Student: The target is a bacterial HipA N-terminal subdomain 1 domain-containing protein, and the sequence may cover just one domain of it: MKLLEEITTFPEGPRLTLERQYGIGSAEAFYENAVRRPDGIQQALGIDQAELDRLQRTVEGYLAPDFVERCRQPVVRRPRGALSPSDYPLRRKAQASASSP

The starting design is a 93-residue minibinder: SVEETLEKLEEIFEEQEEAEKKFEYYKKKFGSELAKKNLKLDLVQFKAEVKKALKKLKKELGEEGMSFYEEVKSEVENEKNKIEKRIEKKLSQ

Co-folded model of the target and the binder:
């Protein structure tokens, strides 16, 4: 585990926001969240994708290559029909339209 | 495509439901404060994804599809607001 505070090239403002507001204090946690929640991190830090890419590259050098690879693998989604949003009006409307080709 | 964007919207809501289920697990494992911070980030991500997907849907439907877009947007925003209120209640406990 590598703390973000130990990475001197990681900007202090974003680091403090991640640590204090979101409980993200390690390079591993930041990298995983940047890959899995890119829109959320961008919104939380007030940055665009280009800056997010730069920050990811900044921390990537402190991460094991197999950890990086595992973060980039697709997340297995929950099966439909279990306590899911399957009752959302959008889904019912789309399904009704699809059954009437 | 419009169908792909509608499927993406469904996935966004399903992912948010999963995040809410993880909240109780995180609360037991890491404590209430960290679990709330994680749930807060999940909510920020969810709202950003909904906004992005609706913007894409509007573009794909164009002027011809504006009536359908407004109907979908209304339904999506209503469901998003219900989720926001539910999550904010959990964050304030």
């Amino acid at each position: 585990m590598k703390l973000l505070e130990e990475i001197t090239t990681f900007p202090e403002g974003p680091r403090l926001t991640l640590e204090r507001q979101y409980g993200i204090g390690s390079a591993e946690a930041f990298y995983e969240n940047a890959v899995r929640r890119p829109d959320g991190i961008q919104q939380a830090l007030g940055i665009d994708q280009a800056e997010l890419d730069r920050l990811q590259r900044t921390v990537e050098g402190y991460l094991a290559p197999d950890f990086v690879e595992r973060c980039r693998q697709p997340v297995v989604r929950r099966p439909r029909g279990a306590l899911s949003p399957s009752d959302y009006p959008l889904r019912r409307k789309a399904q009704a339209s699809a059954s009437s080709p | 495509s419009v169908e792909e964007t509608l499927e993406k919207l469904e996935e966004i809501f399903e992912e948010q439901e999963e995040a809410e289920k993880k909240f109780e697990y995180y609360k037991k494992k890491f404590g209430s404060e960290l679990a709330k911070k994680n749930l807060k980030l999940d909510l920020v991500q969810f709202k950003a994804e909904v906004k992005k997907a609706l913007k894409k849907l509007k573009k794909e439907l164009g002027e011809e599809g504006m009536s359908f877009y407004e109907e979908v947007k209304s339904e999506v925003e209503n469901e998003k607001n219900k989720i926001e209120k539910r999550i904010e209640k959990k964050l304030s406990q």

How does it sit on the target?

Tutor: Every structure and binding outcome discussed here is a computed prediction, not a measurement. The binder's second helix supplies most of the interface. Its K37 hydrogen-bonds to the backbone of target R20, and its K37, K40 and L41 gather around target Y22. Binder N38, L41, D42 and Q45 meet target R37, while binder V44 rests against target G40 and Q43. Binder Q45, A48, E49 and K52 surround target D39, with K52 forming a salt bridge and E49 bringing a like charge close. The first and third helices touch target L90, R91 and K93.

Student: Let's call the best design at each point the parent, and make each mutant from it. What does the binder swap D42W do?

Tutor: It is expected to hurt badly, so the parent stays. D42, on the second helix, forms a salt bridge with target R37. Tryptophan removes the negative charge and adds a bulky ring, and the mutant has no reliable placement on the target. Either the lost pairing or crowding could be responsible.

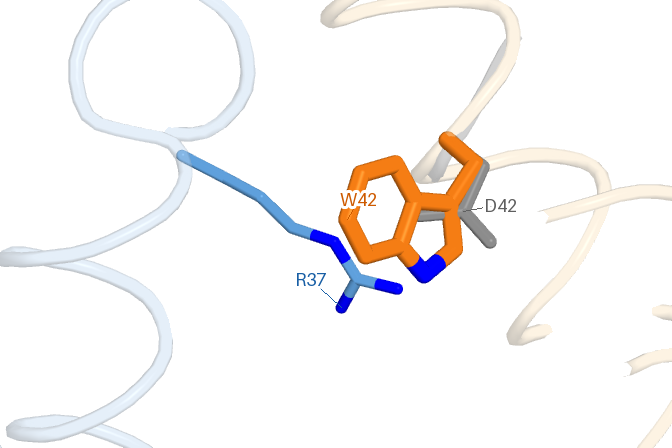
D42W beside target R37, with the mutant laid onto the parent's pose, the old side chain in gray, the new one in orange and the target in blue. Dashes in these pictures mark polar contacts in a single prediction; the text counts only contacts that most of the models share.

Student: What about E11Y, on the first helix?

Tutor: That mutant comes out far behind in the prediction and is dropped. E11 has no consistent partner on the target, yet with tyrosine there the binder's position becomes uncertain. Direct contacts don't explain this. The site is rich in arginine, so the glutamate may contribute a longer-range attraction.

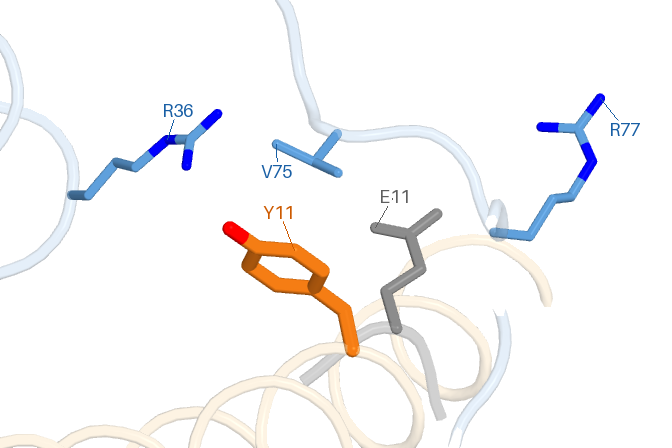
E11Y with target R36, V75 and R77.

Student: Suppose K8D, E17R and E79L go in together.

Tutor: The set is predicted to be harmless, but it brings no gain and isn't carried forward. None of the three original residues holds a steady contact. On the first helix, the new R17 forms a salt bridge with target D87, while D8 stays unengaged, as does L79 on the third. Binder K40 also picks up a hydrogen bond to target Q21. Added polar contacts need not improve a design, perhaps because they replace good interactions with water.

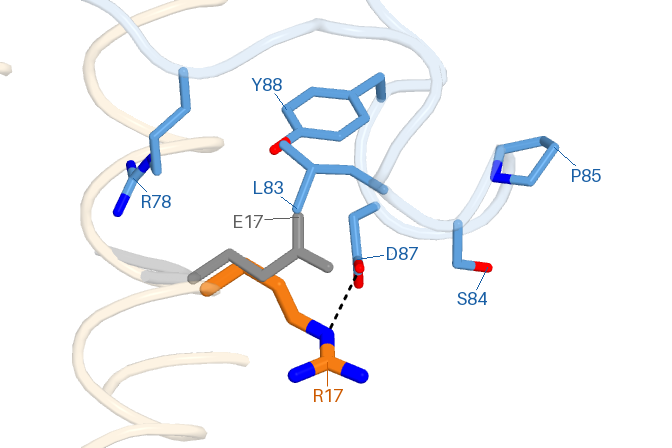
E17R among target residues including R78, D87 and Y88.

Student: How does the combination of K8L, E14Q and K52Q fare?

Tutor: The modelled interface deteriorates sharply, and the parent is unchanged. In the parent's first helix, K8 has no regular contact and E14 only grazes target R80 and R91, while K52 on the second pairs with target D39. Each swap removes a charge, and no dependable pose remains. Losing the D39 salt bridge is a plausible cause, but the three effects can't be separated.

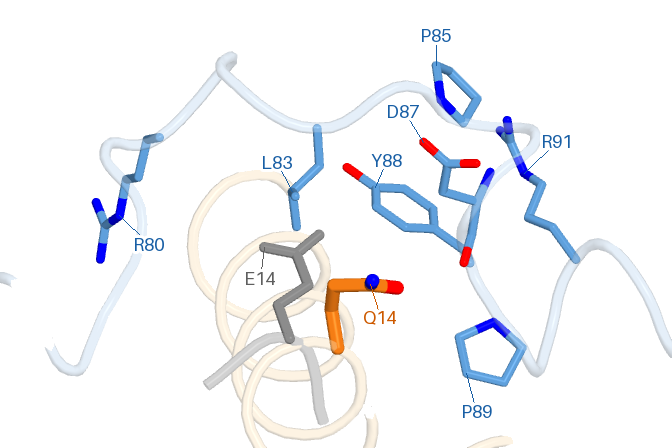
E14Q with target residues including R80, Y88 and R91.

Student: And K37Y, A48R and K52R, all on the second helix?

Tutor: Together they are predicted to be very harmful, so none is kept. K37 bonds to the backbone of target R20 and lies against target Q21 and Y22, while A48 and K52 both meet target D39. The mutant cannot be placed with confidence. Tyrosine may be unable to reproduce lysine's flexible reach, or two arginines may crowd D39 despite their complementary charge.

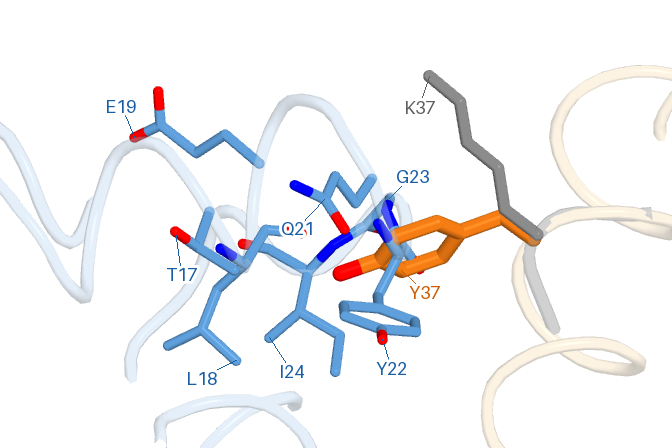
K37Y near target Q21, Y22 and G23, with the mutant laid onto the parent's pose.

Student: What happens with a small side chain at binder position 11, E11A?

Tutor: This also falls far behind in the prediction and is set aside. Although E11 has no steady contact to lose, the alanine mutant lacks a trustworthy pose. Alanine is unlikely to crowd anything, so the missing glutamate looks like a better explanation than size.

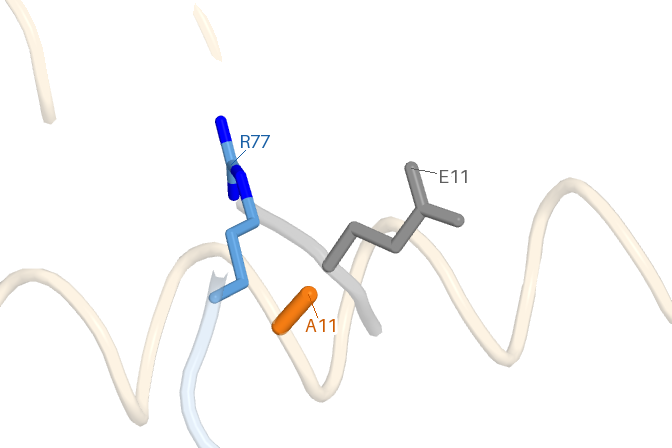
E11A with target R77.

Student: And E11W?

Tutor: It is expected to hurt greatly too, again leaving the binder's placement unresolved, so E11 stays. Two aromatic rings and a methyl group now give the same result. All remove a negative charge, which fits the idea of attraction to the target's arginines, though no specific contact confirms it.

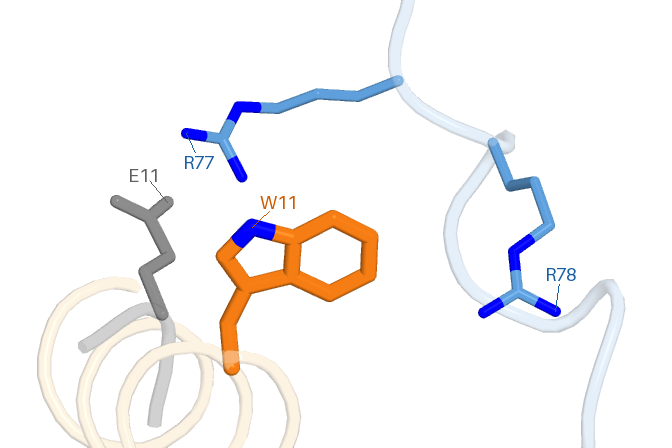
E11W with target R77 and R78.

Student: What does Q45N do on the second helix?

Tutor: The modelled interface improves, and this mutant becomes the parent. Q45 lies against target R37, D39 and G40, hydrogen-bonding to the backbone of the latter two. Asparagine keeps the amide but is one methylene shorter. It retains the contact with R37 and the bond to G40, and lets go of D39. The binder shifts, and its N38 and L41 lose their contacts with target R37. Those losses don't explain a gain, but a shorter side chain may let the helix sit more comfortably.

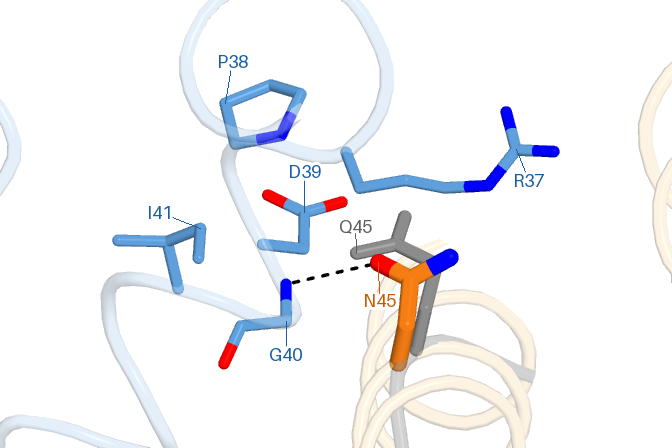
Q45N with target residues including R37, D39 and G40.

Student: What about E49D, one turn along that helix?

Tutor: It is predicted to be strongly harmful, so E49 is retained. The glutamate sits against target D39, close to a like charge, whereas the aspartate forms salt bridges with target R37 and R80. That sounds attractive, but these bridges belong to a different pose. The local contacts don't account for the result, and the new arrangement may fit less well as a whole.

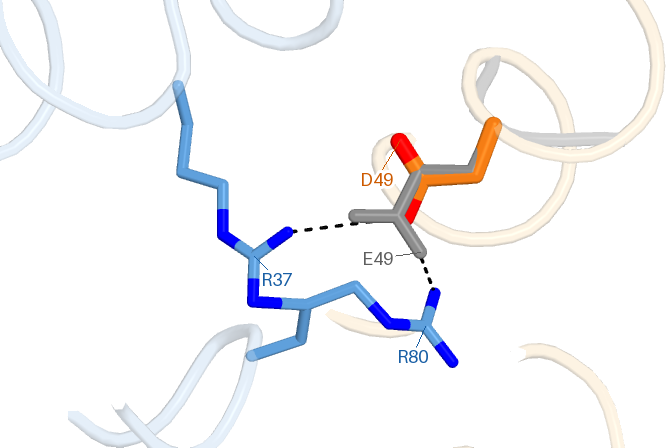
E49D with target R37 and R80, the parent laid onto the mutant's pose.

Student: And its neighbour, with A48V?

Tutor: That mutant ends up far behind in the prediction, and alanine stays. A48 rests against target D39. Valine touches both D39 and Q43 of the target, and the binder moves. Its branched, nonpolar side chain may be too bulky for this polar patch, and valine also favors a helix less than alanine does.

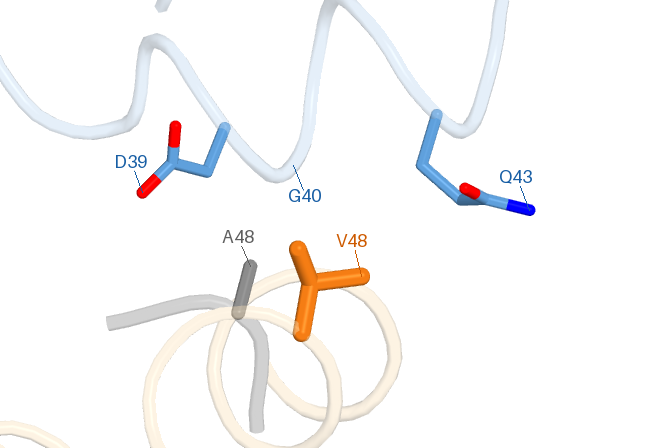
A48V with target D39, G40 and Q43.

Student: How do K21E, K22E and L34Q do together?

Tutor: They are expected to help, and all three pass into the new parent. On the second helix, L34 only brushes target G23, whereas glutamine hydrogen-bonds to the backbone of that loop residue, which a leucine side chain cannot do. The pose adjusts as well. Positions 21 and 22, on the first helix, have no steady contact before or after, but reversing their charges may suit the arginine-rich site. The credit could belong to the hydrogen bond, the charge or both.

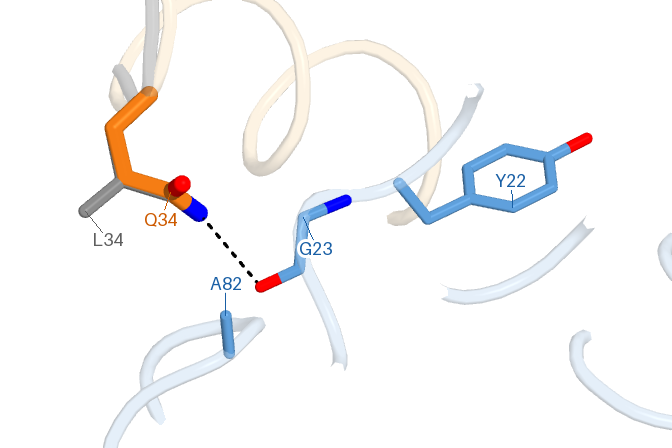
L34Q with target Y22, G23 and A82, the parent laid onto the mutant's pose.

Student: Back at binder position 45, what does N45S do?

Tutor: It comes out ahead in the prediction and takes over as parent. Serine stays against target R37 but gives up asparagine's packing and hydrogen bond at target G40. As the binder shifts, its E49 leaves target D39 and forms a salt bridge with target R37. Binder K37 gains contact with target G23 and binder K52 settles against target D39, while binder V44 loses touch with target G40. The smaller side chain plausibly makes room for E49 to trade repulsion for attraction.

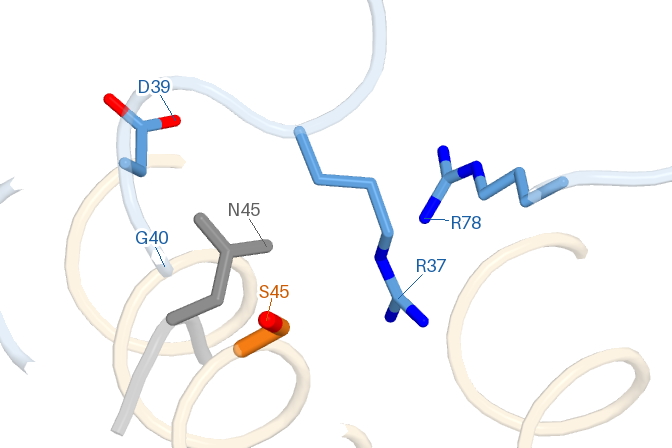
N45S with target R37, D39, G40 and R78.

Student: What is the result of combining E7R, A19F and K52R?

Tutor: The modelled interface deteriorates severely, so the parent stands. Positions 7 and 19, on the first helix, have no lasting contact in either form. R52 keeps the salt bridge to target D39 but loses lysine's packing against it. In the shifted pose, binder N38 and L41 regain target R37, while E49 loses its bridge to that arginine. That loss or the added positive charge from E7R may matter, but no single swap can be blamed.

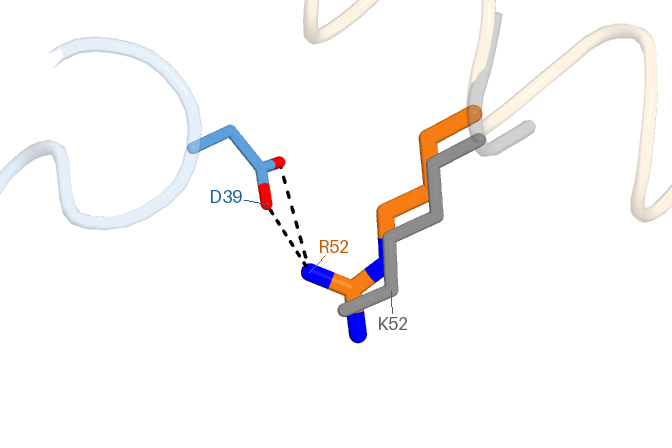
K52R with target D39.

Student: And E17W, Y26W and V44I?

Tutor: This set is expected to hurt a great deal and is discarded. On the first helix, position 17 is unengaged either way, but Y26 lies against target Y88 and tryptophan fails to keep that aromatic contact. On the second, V44 touches target Q43 and A44, whereas isoleucine touches target Y22 and Q43. The binder moves, losing E49's bridge to target R37 and K52's packing against target D39. The larger side chains may collectively unseat it.

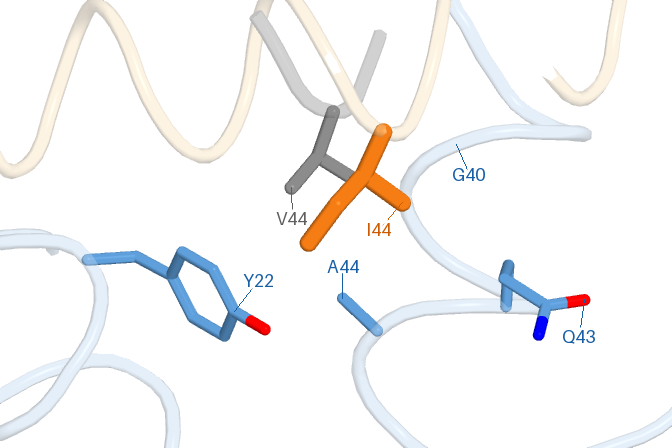
V44I with target Y22, G40, Q43 and A44.

Student: What about E15D, on the first helix?

Tutor: It is predicted to be very harmful, and E15 is kept. The glutamate only skims target R77 and R80. Aspartate sits against target R78 and forms a salt bridge with it, but binder S45 loses its contact with target R37. The new pairing may come at the expense of the central interface, though these changes hardly explain so large a drop.

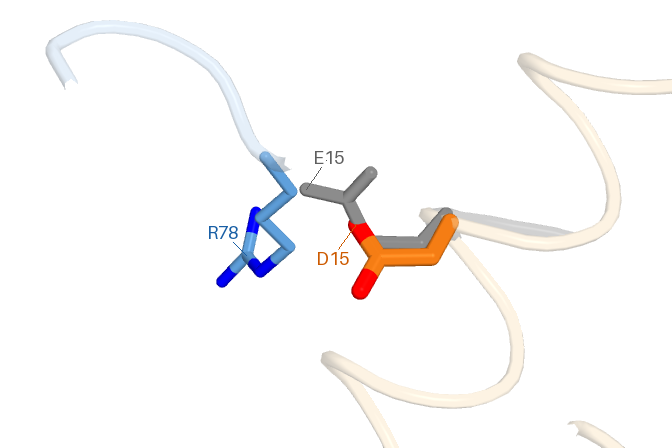
E15D with target R78, the parent laid onto the mutant's pose.

Student: How does Y25R, on the same helix, fare?

Tutor: It comes out behind in the prediction, though less drastically, and isn't adopted. Neither side chain makes steady contact with the target, yet the pose shifts and binder E49 loses its salt bridge with target R37. The effect seems indirect, possibly a result of adding positive charge near a positive surface.

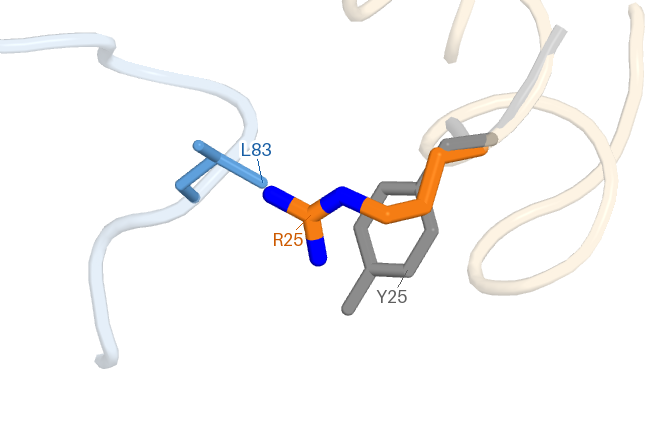
Y25R with target L83, the parent laid onto the mutant's pose.

Student: Which design is best overall?

Tutor: It is the parent that carries K21E, K22E, L34Q and Q45S, the last reached by way of asparagine. It comes out far ahead of the start in the prediction, with a confidently modelled interface. Its sequence is: SVEETLEKLEEIFEEQEEAEEEFEYYKKKFGSEQAKKNLKLDLVSFKAEVKKALKKLKKELGEEGMSFYEEVKSEVENEKNKIEKRIEKKLSQ

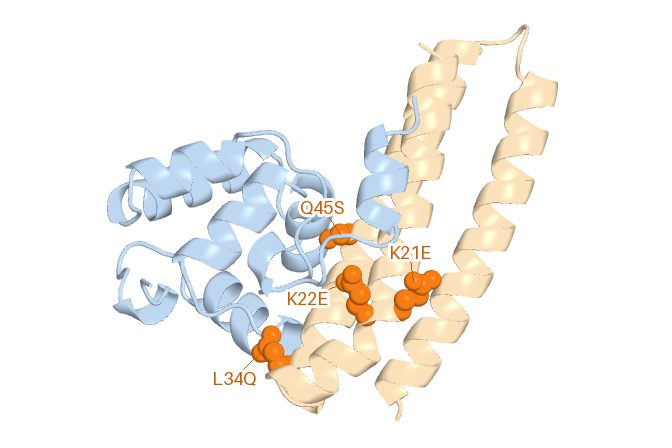
The whole final complex, with the target in pale blue, the binder in pale orange and the side chains changed by K21E, K22E, L34Q and Q45S as orange spheres.

Student: So what does this target want from a binder?

Tutor: The predictions favor an interface carried by the second helix. Binder D42 and E49 offer acidic groups to target R37, with a small serine at 45 between them. Target D39 takes a small alanine at 48 and a lysine at 52, and binder V44 fits against target Q43 and A44. Binder K37, K40 and L41 lay their hydrocarbon portions on target Y22, while Q34 and K37 hydrogen-bond to the nearby target backbone. From the first helix, E18 pairs with target R77 and R80, and Y26 meets target Y88.

The predictions also favor keeping glutamate at binder positions 11, 15 and 49, where even aspartate is no substitute at the latter two. They argue against tryptophan at 42, valine at 48, longer amides at 45 and arginine at 25, and against trusting a new salt bridge without checking what the rest of the interface gives up.